Substitutions in a nanobody modelled against a BrnT family toxin

The target was a BrnT family toxin from Pseudomonadota.

Target sequence: MELEYDHDKDVRNLAKHGVSLAEASRLESDTLLAWEDRRKHYGEPRMAGLALMNDRLYSVVHVERGARRRIISLRKANRREVNRYASEN

Starting nanobody sequence: EVQLLESGGGEVQPGGSLRLSCAASGFTVSDYFMSWYRQAPGKQREWVSVILIDGITNYAESVKGRFTISRDNAKNTLYLQMSSLRAEDTAVYYCARVSLEGSYLTPDSWGQGTLVTVKP

Computed backbone of the complex, before any changes:
Amino acid sequence: MELEYDHDKDVRNLAKHGVSLAEASRLESDTLLAWEDRRKHYGEPRMAGLALMNDRLYSVVHVERGARRRIISLRKANRREVNRYASEN
Amino acid sequence: EVQLLESGGGEVQPGGSLRLSCAASGFTVSDYFMSWYRQAPGKQREWVSVILIDGITNYAESVKGRFTISRDNAKNTLYLQMSSLRAEDTAVYYCARVSLEGSYLTPDSWGQGTLVTVKP
């Protein structure tokens, strides 16, 4: 799986959340709990997910394009997301 | 009441292997996230590995590829297979039952620890 991201979005994500989008490569893919984000019509499926990086849960938004994954946002999980992950594993 | 008892620690040469065990009582290990932690002399206790309820595992970057967490549900026992041991792996190793709190894996119960010493 090849990861990509917009560098301008990375600067904004780092400023807003304290996390670089490049760090998505450190998420443990086997721990990913993901679903399609259907809040808007995006033209391509946008995925929202929760995964561990070391001992901490993160929220990631991405788009799958074949063998590539475009990272849209990455941040620490909030309380609702933590509760969702705990109930679903 | 919840009890966790670690064993299997000892002295080993660099490059060697050890298997740690954690016998659990008062709960079923497969119903919880279970973790190993370690504390080296003079340092803070650090997370090493977790096994989730569905059996998926995760590891600290410093041990990935060298350590394997597993469990035997029939024996209600958690394991840590350690290989390619290095001097920096010297620590007291703790078994823990954990849950997610504030987005971190957070222990609610600990064992007494078992000492692993890697001698140069």

All structures and effects on binding described here were computed predictions, and none was measured.

1. Changing Phe33 to Pro in CDR1 of the nanobody was predicted to destabilize the complex severely relative to the starting design, which served as the first baseline. The phenyl ring had rested against target Asn89, whereas the variant could not be placed reliably on the target. Proline removes the ring and constrains the backbone, and either change could have been responsible.

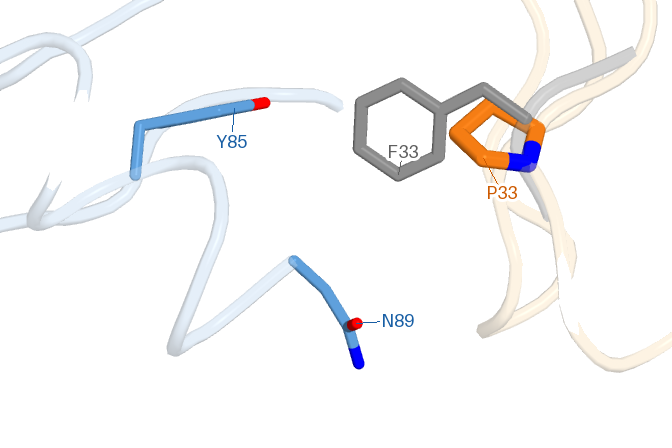
Phe33 to Pro, overlaid on the baseline pose near target Tyr85 and Asn89, with the old side chain in gray, the new one in orange and target residues in blue. Dashes in these pictures mark polar contacts in a single prediction; the text follows the consensus of the predictions, so the two can differ.

2. The substitution of Gly102 to Glu in CDR3 was computed to be highly unfavorable. Glycine had only grazed target Arg56, so lost contacts did not explain why the variant lacked a dependable binding mode. The loop may have needed the small size or backbone freedom of glycine.

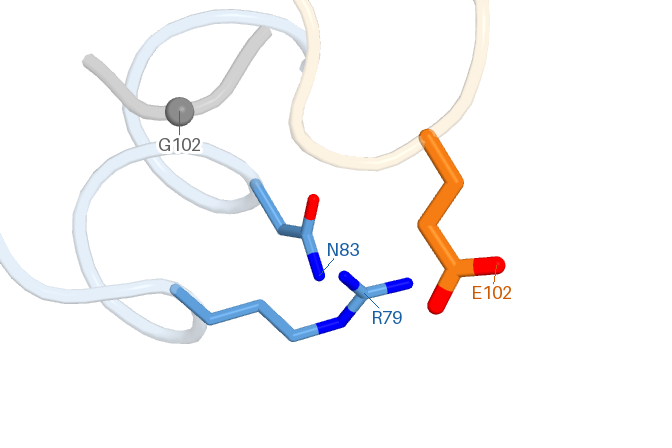
Gly102 to Glu, overlaid on the baseline pose, with target Arg79 and Asn83.

3. Also in CDR3, Leu100 to Gln was expected to hurt binding greatly. Leucine had lain against target Leu57 and Tyr85, and with glutamine the arrangement of the complex became uncertain. A polar amide was probably a poor replacement for a hydrocarbon side chain on this hydrophobic patch.

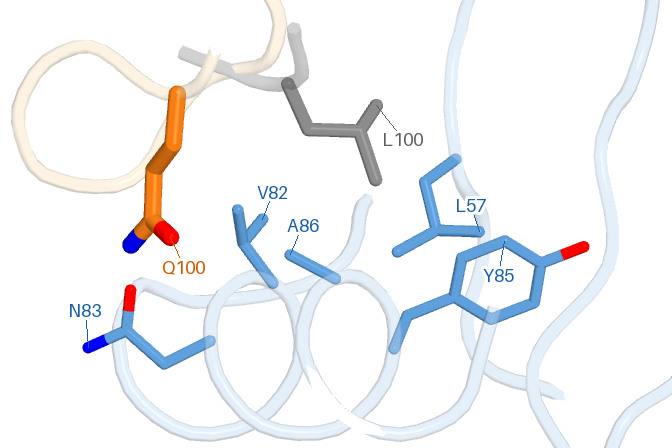
Leu100 to Gln, superposed on the baseline pose, with target Leu57, Val82 and Tyr85.

4. Ser103 to Asp, in CDR3, was predicted to destabilize the complex sharply. Serine had formed a hydrogen bond to target Arg56 and paired its backbone with that of target Leu57. Although aspartate might seem a natural partner for arginine, no convincing complex emerged, suggesting that the site could not accommodate a larger, charged group.

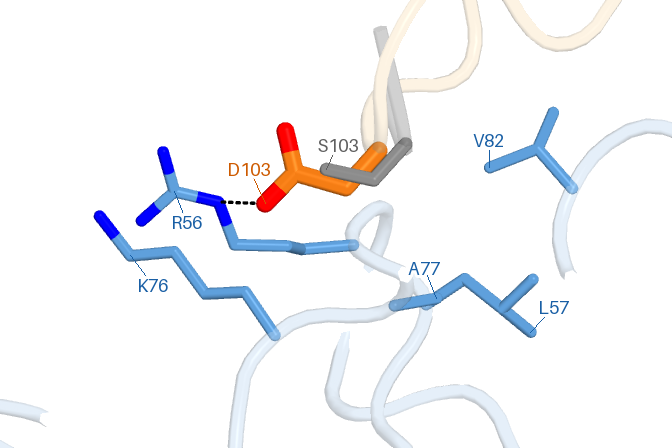
Ser103 to Asp among target Arg56, Leu57, Lys76 and Ala77.

5. At the same position, Ser103 to Asn was computed to be unfavorable, though less so than aspartate. Asparagine kept the backbone pairing with target Leu57, also hydrogen-bonded to that backbone, and pressed against target Arg56, Leu57, Lys76 and Ala77. The hydrogen bond to Arg56 was lost, however, and the broader contact may have reflected crowding.

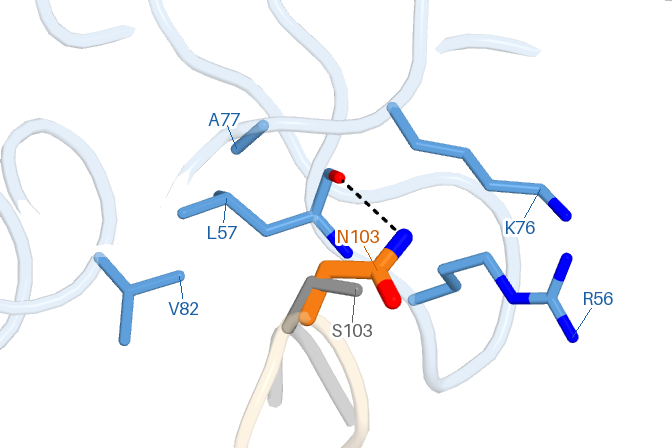
Ser103 to Asn beside target Arg56, Leu57, Lys76 and Ala77.

6. The trial of Tyr104 to Gly in CDR3 gave a computed effect that was strongly unfavorable. Tyrosine had lain along target Asp55 and Arg56 and hydrogen-bonded to the latter. Without it the nanobody had no well-defined placement, plausibly because glycine both removed those contacts and loosened the loop.

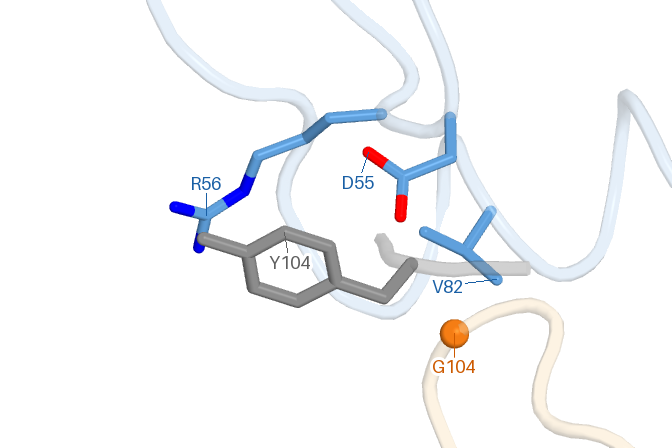
Tyr104 to Gly, overlaid on the baseline pose, with target Asp55 and Arg56.

7. Changing Ser103 to Arg was expected to hurt binding severely. No reliable structure showed what, if anything, replaced the hydrogen bonds from serine to target Arg56 and the Leu57 backbone. A long cationic side chain was probably too bulky here, and nearby basic residues of the target may also have repelled it.

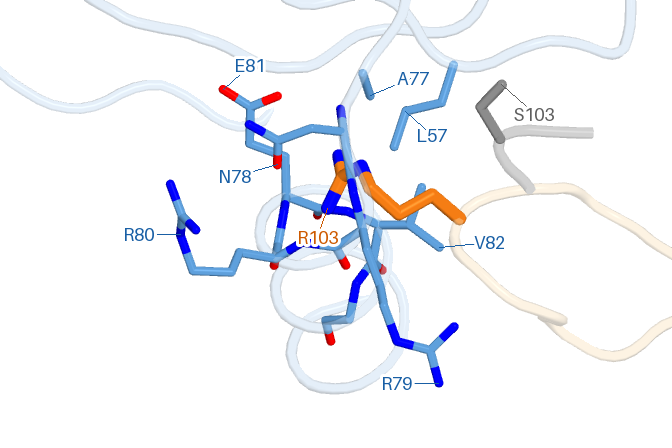
Ser103 to Arg, superposed on the baseline pose, with target Leu57 and the stretch from Ala77 to Asn83.

8. In CDR2, Asn58 to Ser was predicted to stabilize the complex, and the variant became the baseline. Serine kept the contact with target Glu28 but gave up a hydrogen bond to the backbone of target Asn54. Elsewhere, nanobody Leu52 came to rest against target Tyr85 and Asn89. The smaller side chain may have let CDR2 settle into packing that was worth more than the lost bond.

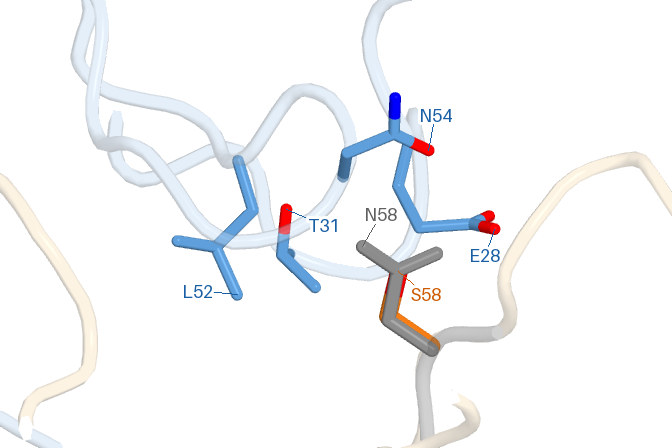
Asn58 to Ser with target Glu28, Thr31, Leu52 and Asn54.

9. The substitution of nanobody Leu52 to Asn, in CDR2, was computed to be very unfavorable. In the baseline this leucine met target Tyr85 and Asn89, but the variant could not be positioned with confidence. Asparagine is similar in shape but polar, which suggested that the nonpolar surface of leucine mattered against the tyrosine ring.

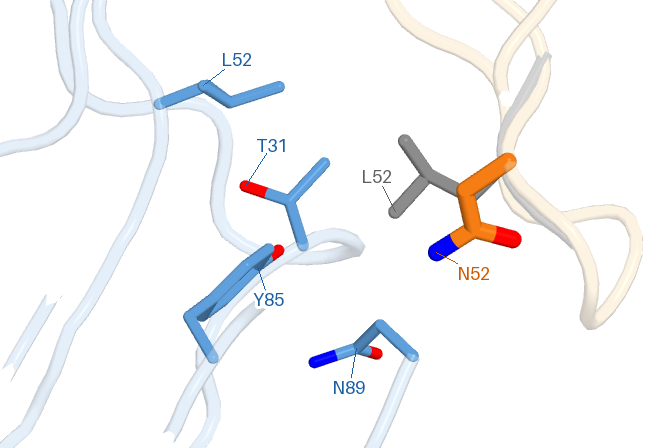
Nanobody Leu52 to Asn, overlaid on the baseline pose, with target Thr31, Tyr85 and Asn89.

10. Tyr104 to Gln, in CDR3, was expected to help binding and was carried forward alongside Ser58. Glutamine preserved the packing and hydrogen bond with target Arg56 and added a hydrogen bond to target Asp55. Nanobody Ser103 gained packing against target Leu57, while nanobody Leu100 lost contact with target Tyr85. A flexible amide that both donates and accepts hydrogen bonds apparently suited the adjacent acidic and basic residues, so an aromatic ring was dispensable.

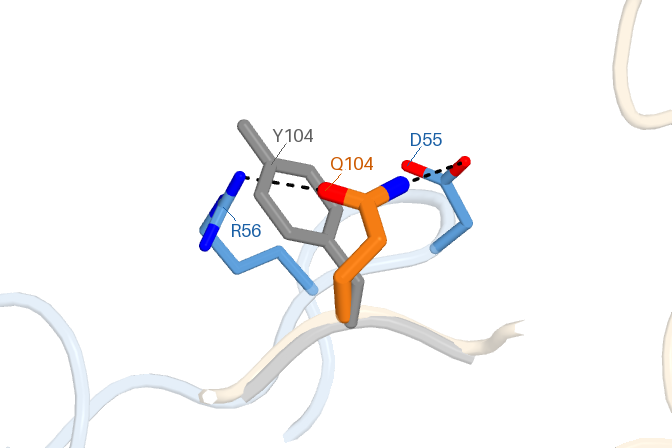
Tyr104 to Gln beside target Asp55 and Arg56.

11. Against this baseline, Leu100 to Lys was predicted to destabilize the complex greatly. The CDR3 leucine had been seated on target Leu57 and Val82, and lysine left no credible binding arrangement. Placing a charge against these nonpolar residues would presumably have been costly, in keeping with the result for glutamine at this position.

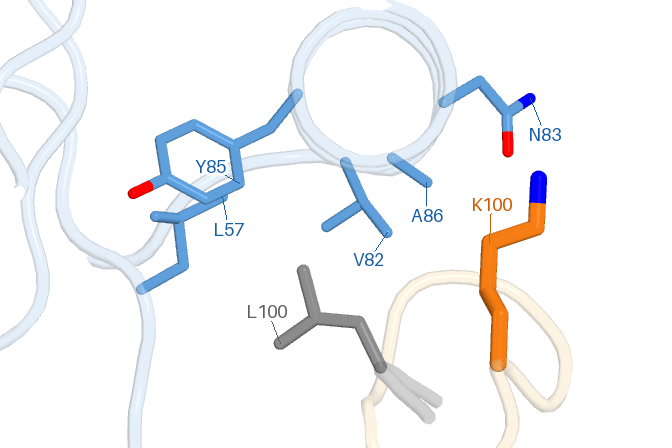
Leu100 to Lys, superposed on the baseline pose, with target Leu57, Val82 and Tyr85.

12. Leu100 to Phe was computed to be highly unfavorable. The side chain remained hydrophobic, yet the fit against target Leu57 and Val82 gave way to an uncertain complex. Hydrophobicity alone therefore seemed insufficient, and a broad, rigid ring may not have fitted where the branched leucine did.

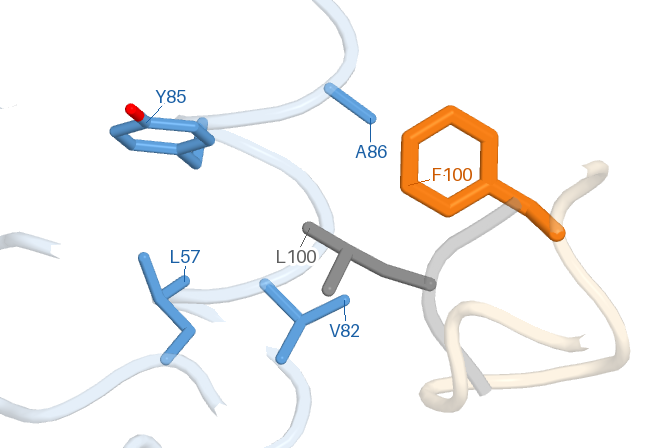
Leu100 to Phe, overlaid on the baseline pose, with target Leu57, Val82, Tyr85 and Ala86.

13. Changing Val50 to Leu in CDR2 was expected to hurt binding. Both side chains made only marginal contact with the target's Leu52, but in the variant the nanobody's own Leu52 no longer lay against target Tyr85. The extra bulk may thus have acted indirectly, by disturbing a neighbor.

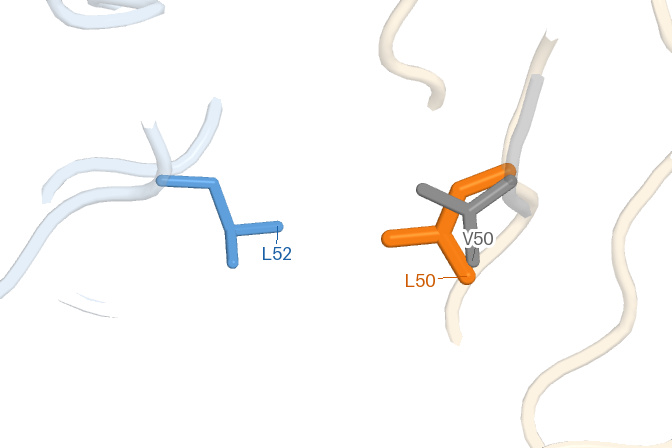
Val50 to Leu near Leu52 of the target.

14. For nanobody Leu52 to Tyr, the prediction was a large destabilization of the complex. Leucine had leaned on target Tyr85, and no trustworthy placement was obtained with tyrosine. Taken with the asparagine trial, this pointed to a site sensitive to size as well as polarity.

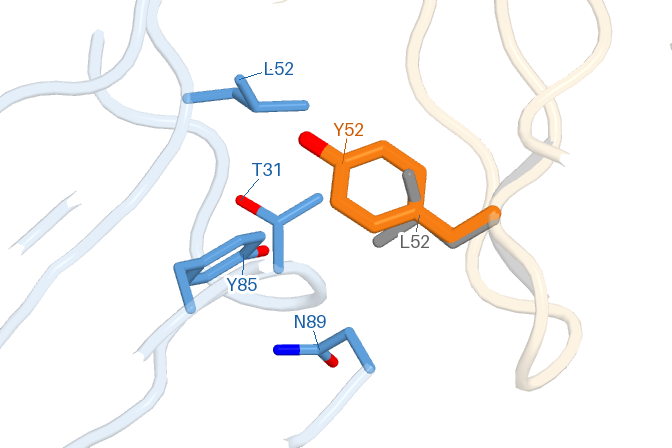
Nanobody Leu52 to Tyr, superposed on the baseline pose, with target Thr31, Tyr85 and Asn89.

15. Ser103 to Val, in CDR3, was expected to hurt binding badly. In this baseline, serine sat against target Leu57 and Ala77 while hydrogen-bonding to target Arg56 and the Leu57 backbone. The variant had no reliable bound structure. Valine is fairly small, but it lacks a hydroxyl and branches next to the backbone, either of which could have spoiled the fit.

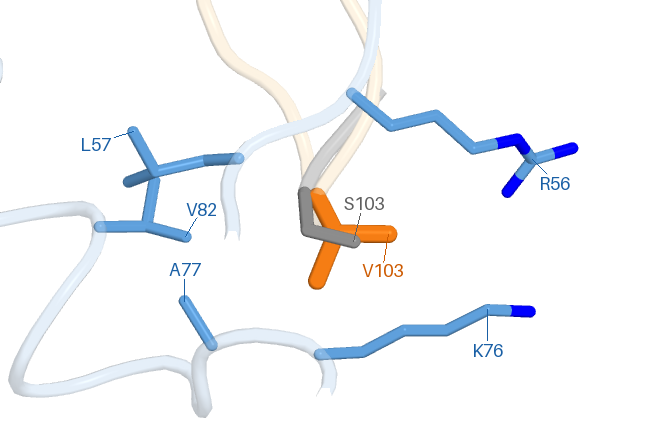
Ser103 to Val among target Arg56, Leu57, Ala77 and Val82.

16. The CDR2 substitution of Asp54 to Ser was computed to be favorable, and it joined Ser58 and Gln104 in the baseline. Aspartate had scarcely reached target Asn89, whereas serine lay against it and formed a hydrogen bond between the two backbones. Asn89 ended the target chain as modelled, so removing a negative charge may have eased the approach to its terminus. The smaller size of serine could also have contributed.

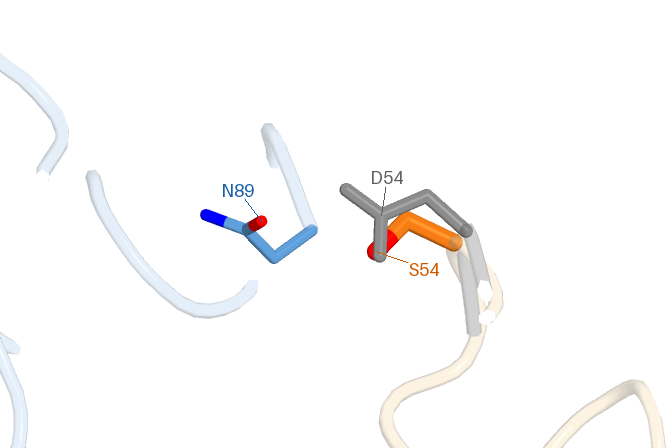
Asp54 to Ser beside target Asn89.

17. Ser103 to Lys was predicted to destabilize the complex severely. The hydrogen bonds to target Arg56 and Leu57 disappeared, as did the packing against those residues and target Ala77, leaving only a glancing contact with target Val82. Like arginine, lysine was probably too long and unsuitably charged for this CDR3 site.

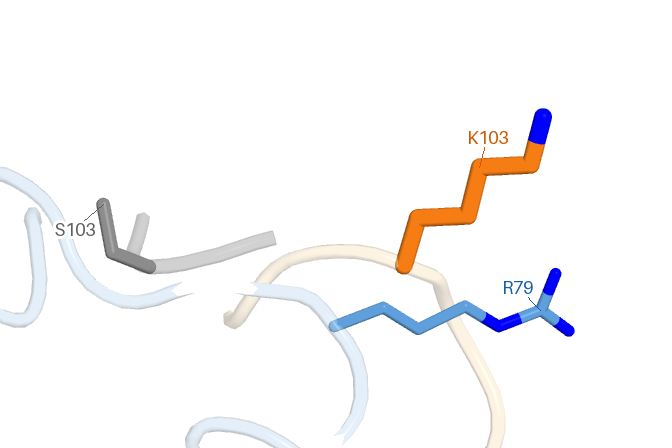
Ser103 to Lys near target Arg79, with the baseline nanobody overlaid on the pose of the variant.

18. The computed effect of changing nanobody Leu52 to Thr was unfavorable, though milder than that of asparagine or tyrosine. Leucine had spanned target Tyr85 and Asn89, whereas the shorter threonine only brushed Asn89. Nanobody Phe33 picked up a contact with Tyr85, which apparently did not make up the loss.

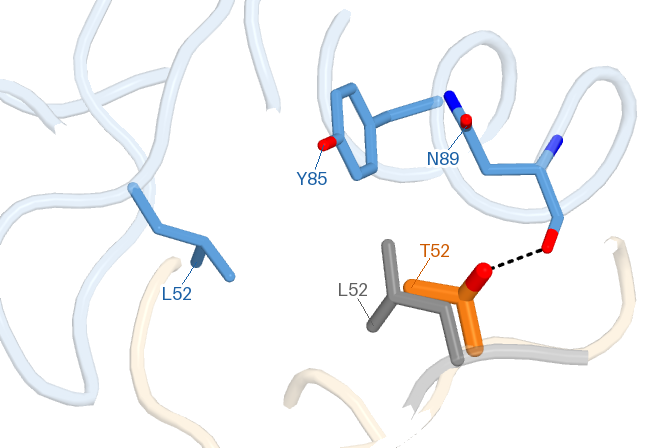
Nanobody Leu52 to Thr with the target's Leu52, Tyr85 and Asn89.

19. Phe33 to Tyr, in CDR1, was computed to be roughly neutral and was not carried forward. Either ring rested against target Asn89, and in the variant nanobody Ser54 gained a hydrogen bond to that residue. The added hydroxyl seemed to be tolerated without bringing a clear benefit.

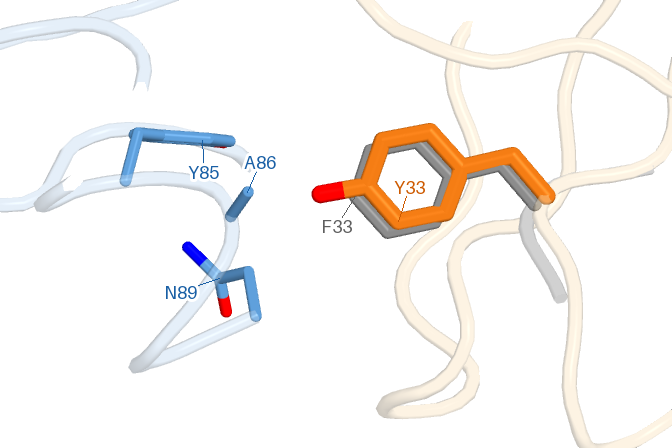
Phe33 to Tyr near target Tyr85, Ala86 and Asn89.

The best design combined Asp54 to Ser, Asn58 to Ser and Tyr104 to Gln. It was predicted to form a much more stable complex than the starting nanobody, and its interface was modelled with confidence.

Final nanobody sequence: EVQLLESGGGEVQPGGSLRLSCAASGFTVSDYFMSWYRQAPGKQREWVSVILISGITSYAESVKGRFTISRDNAKNTLYLQMSSLRAEDTAVYYCARVSLEGSQLTPDSWGQGTLVTVKP

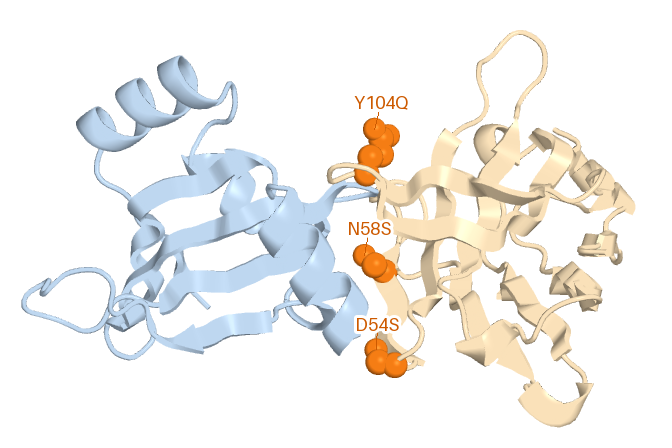
The whole final complex, with the target in pale blue, the nanobody in pale orange and the side chains that differ from the start as orange spheres.

Overall, the predictions favored a CDR3 that lay closely along target Asp55, Arg56 and Leu57, held by backbone hydrogen bonds from nanobody Ser103 and Leu105. Position 103 called for a small, neutral, polar side chain, with serine preferred to every replacement tried. Position 104 did best with glutamine, which hydrogen-bonded to both charged target residues. Position 100 favored a medium-sized aliphatic side chain, leucine, against target Leu57 and Val82, and glycine was much preferred to glutamate at 102.

Around target Tyr85 and Asn89, the predictions favored leucine at nanobody position 52, an aromatic ring at 33 and a small, uncharged residue at 54, with the backbones of nanobody Ile53 and Ser54 bonded to that of Asn89. Serine was also preferred to asparagine at nanobody position 58. Other contacts were present from start to finish but went untested: nanobody Trp47 against target Asn54 and Asp55, nanobody Ile56 against target Asp30 and Thr31, and a salt bridge from nanobody Lys64 to target Glu28.

The predictions argued against charge, added bulk or branching at nanobody position 103, and against polar or aromatic replacements for the leucines at 52 and 100. They also disfavored proline at 33, glycine at 104 and enlarging the valine at 50 to leucine.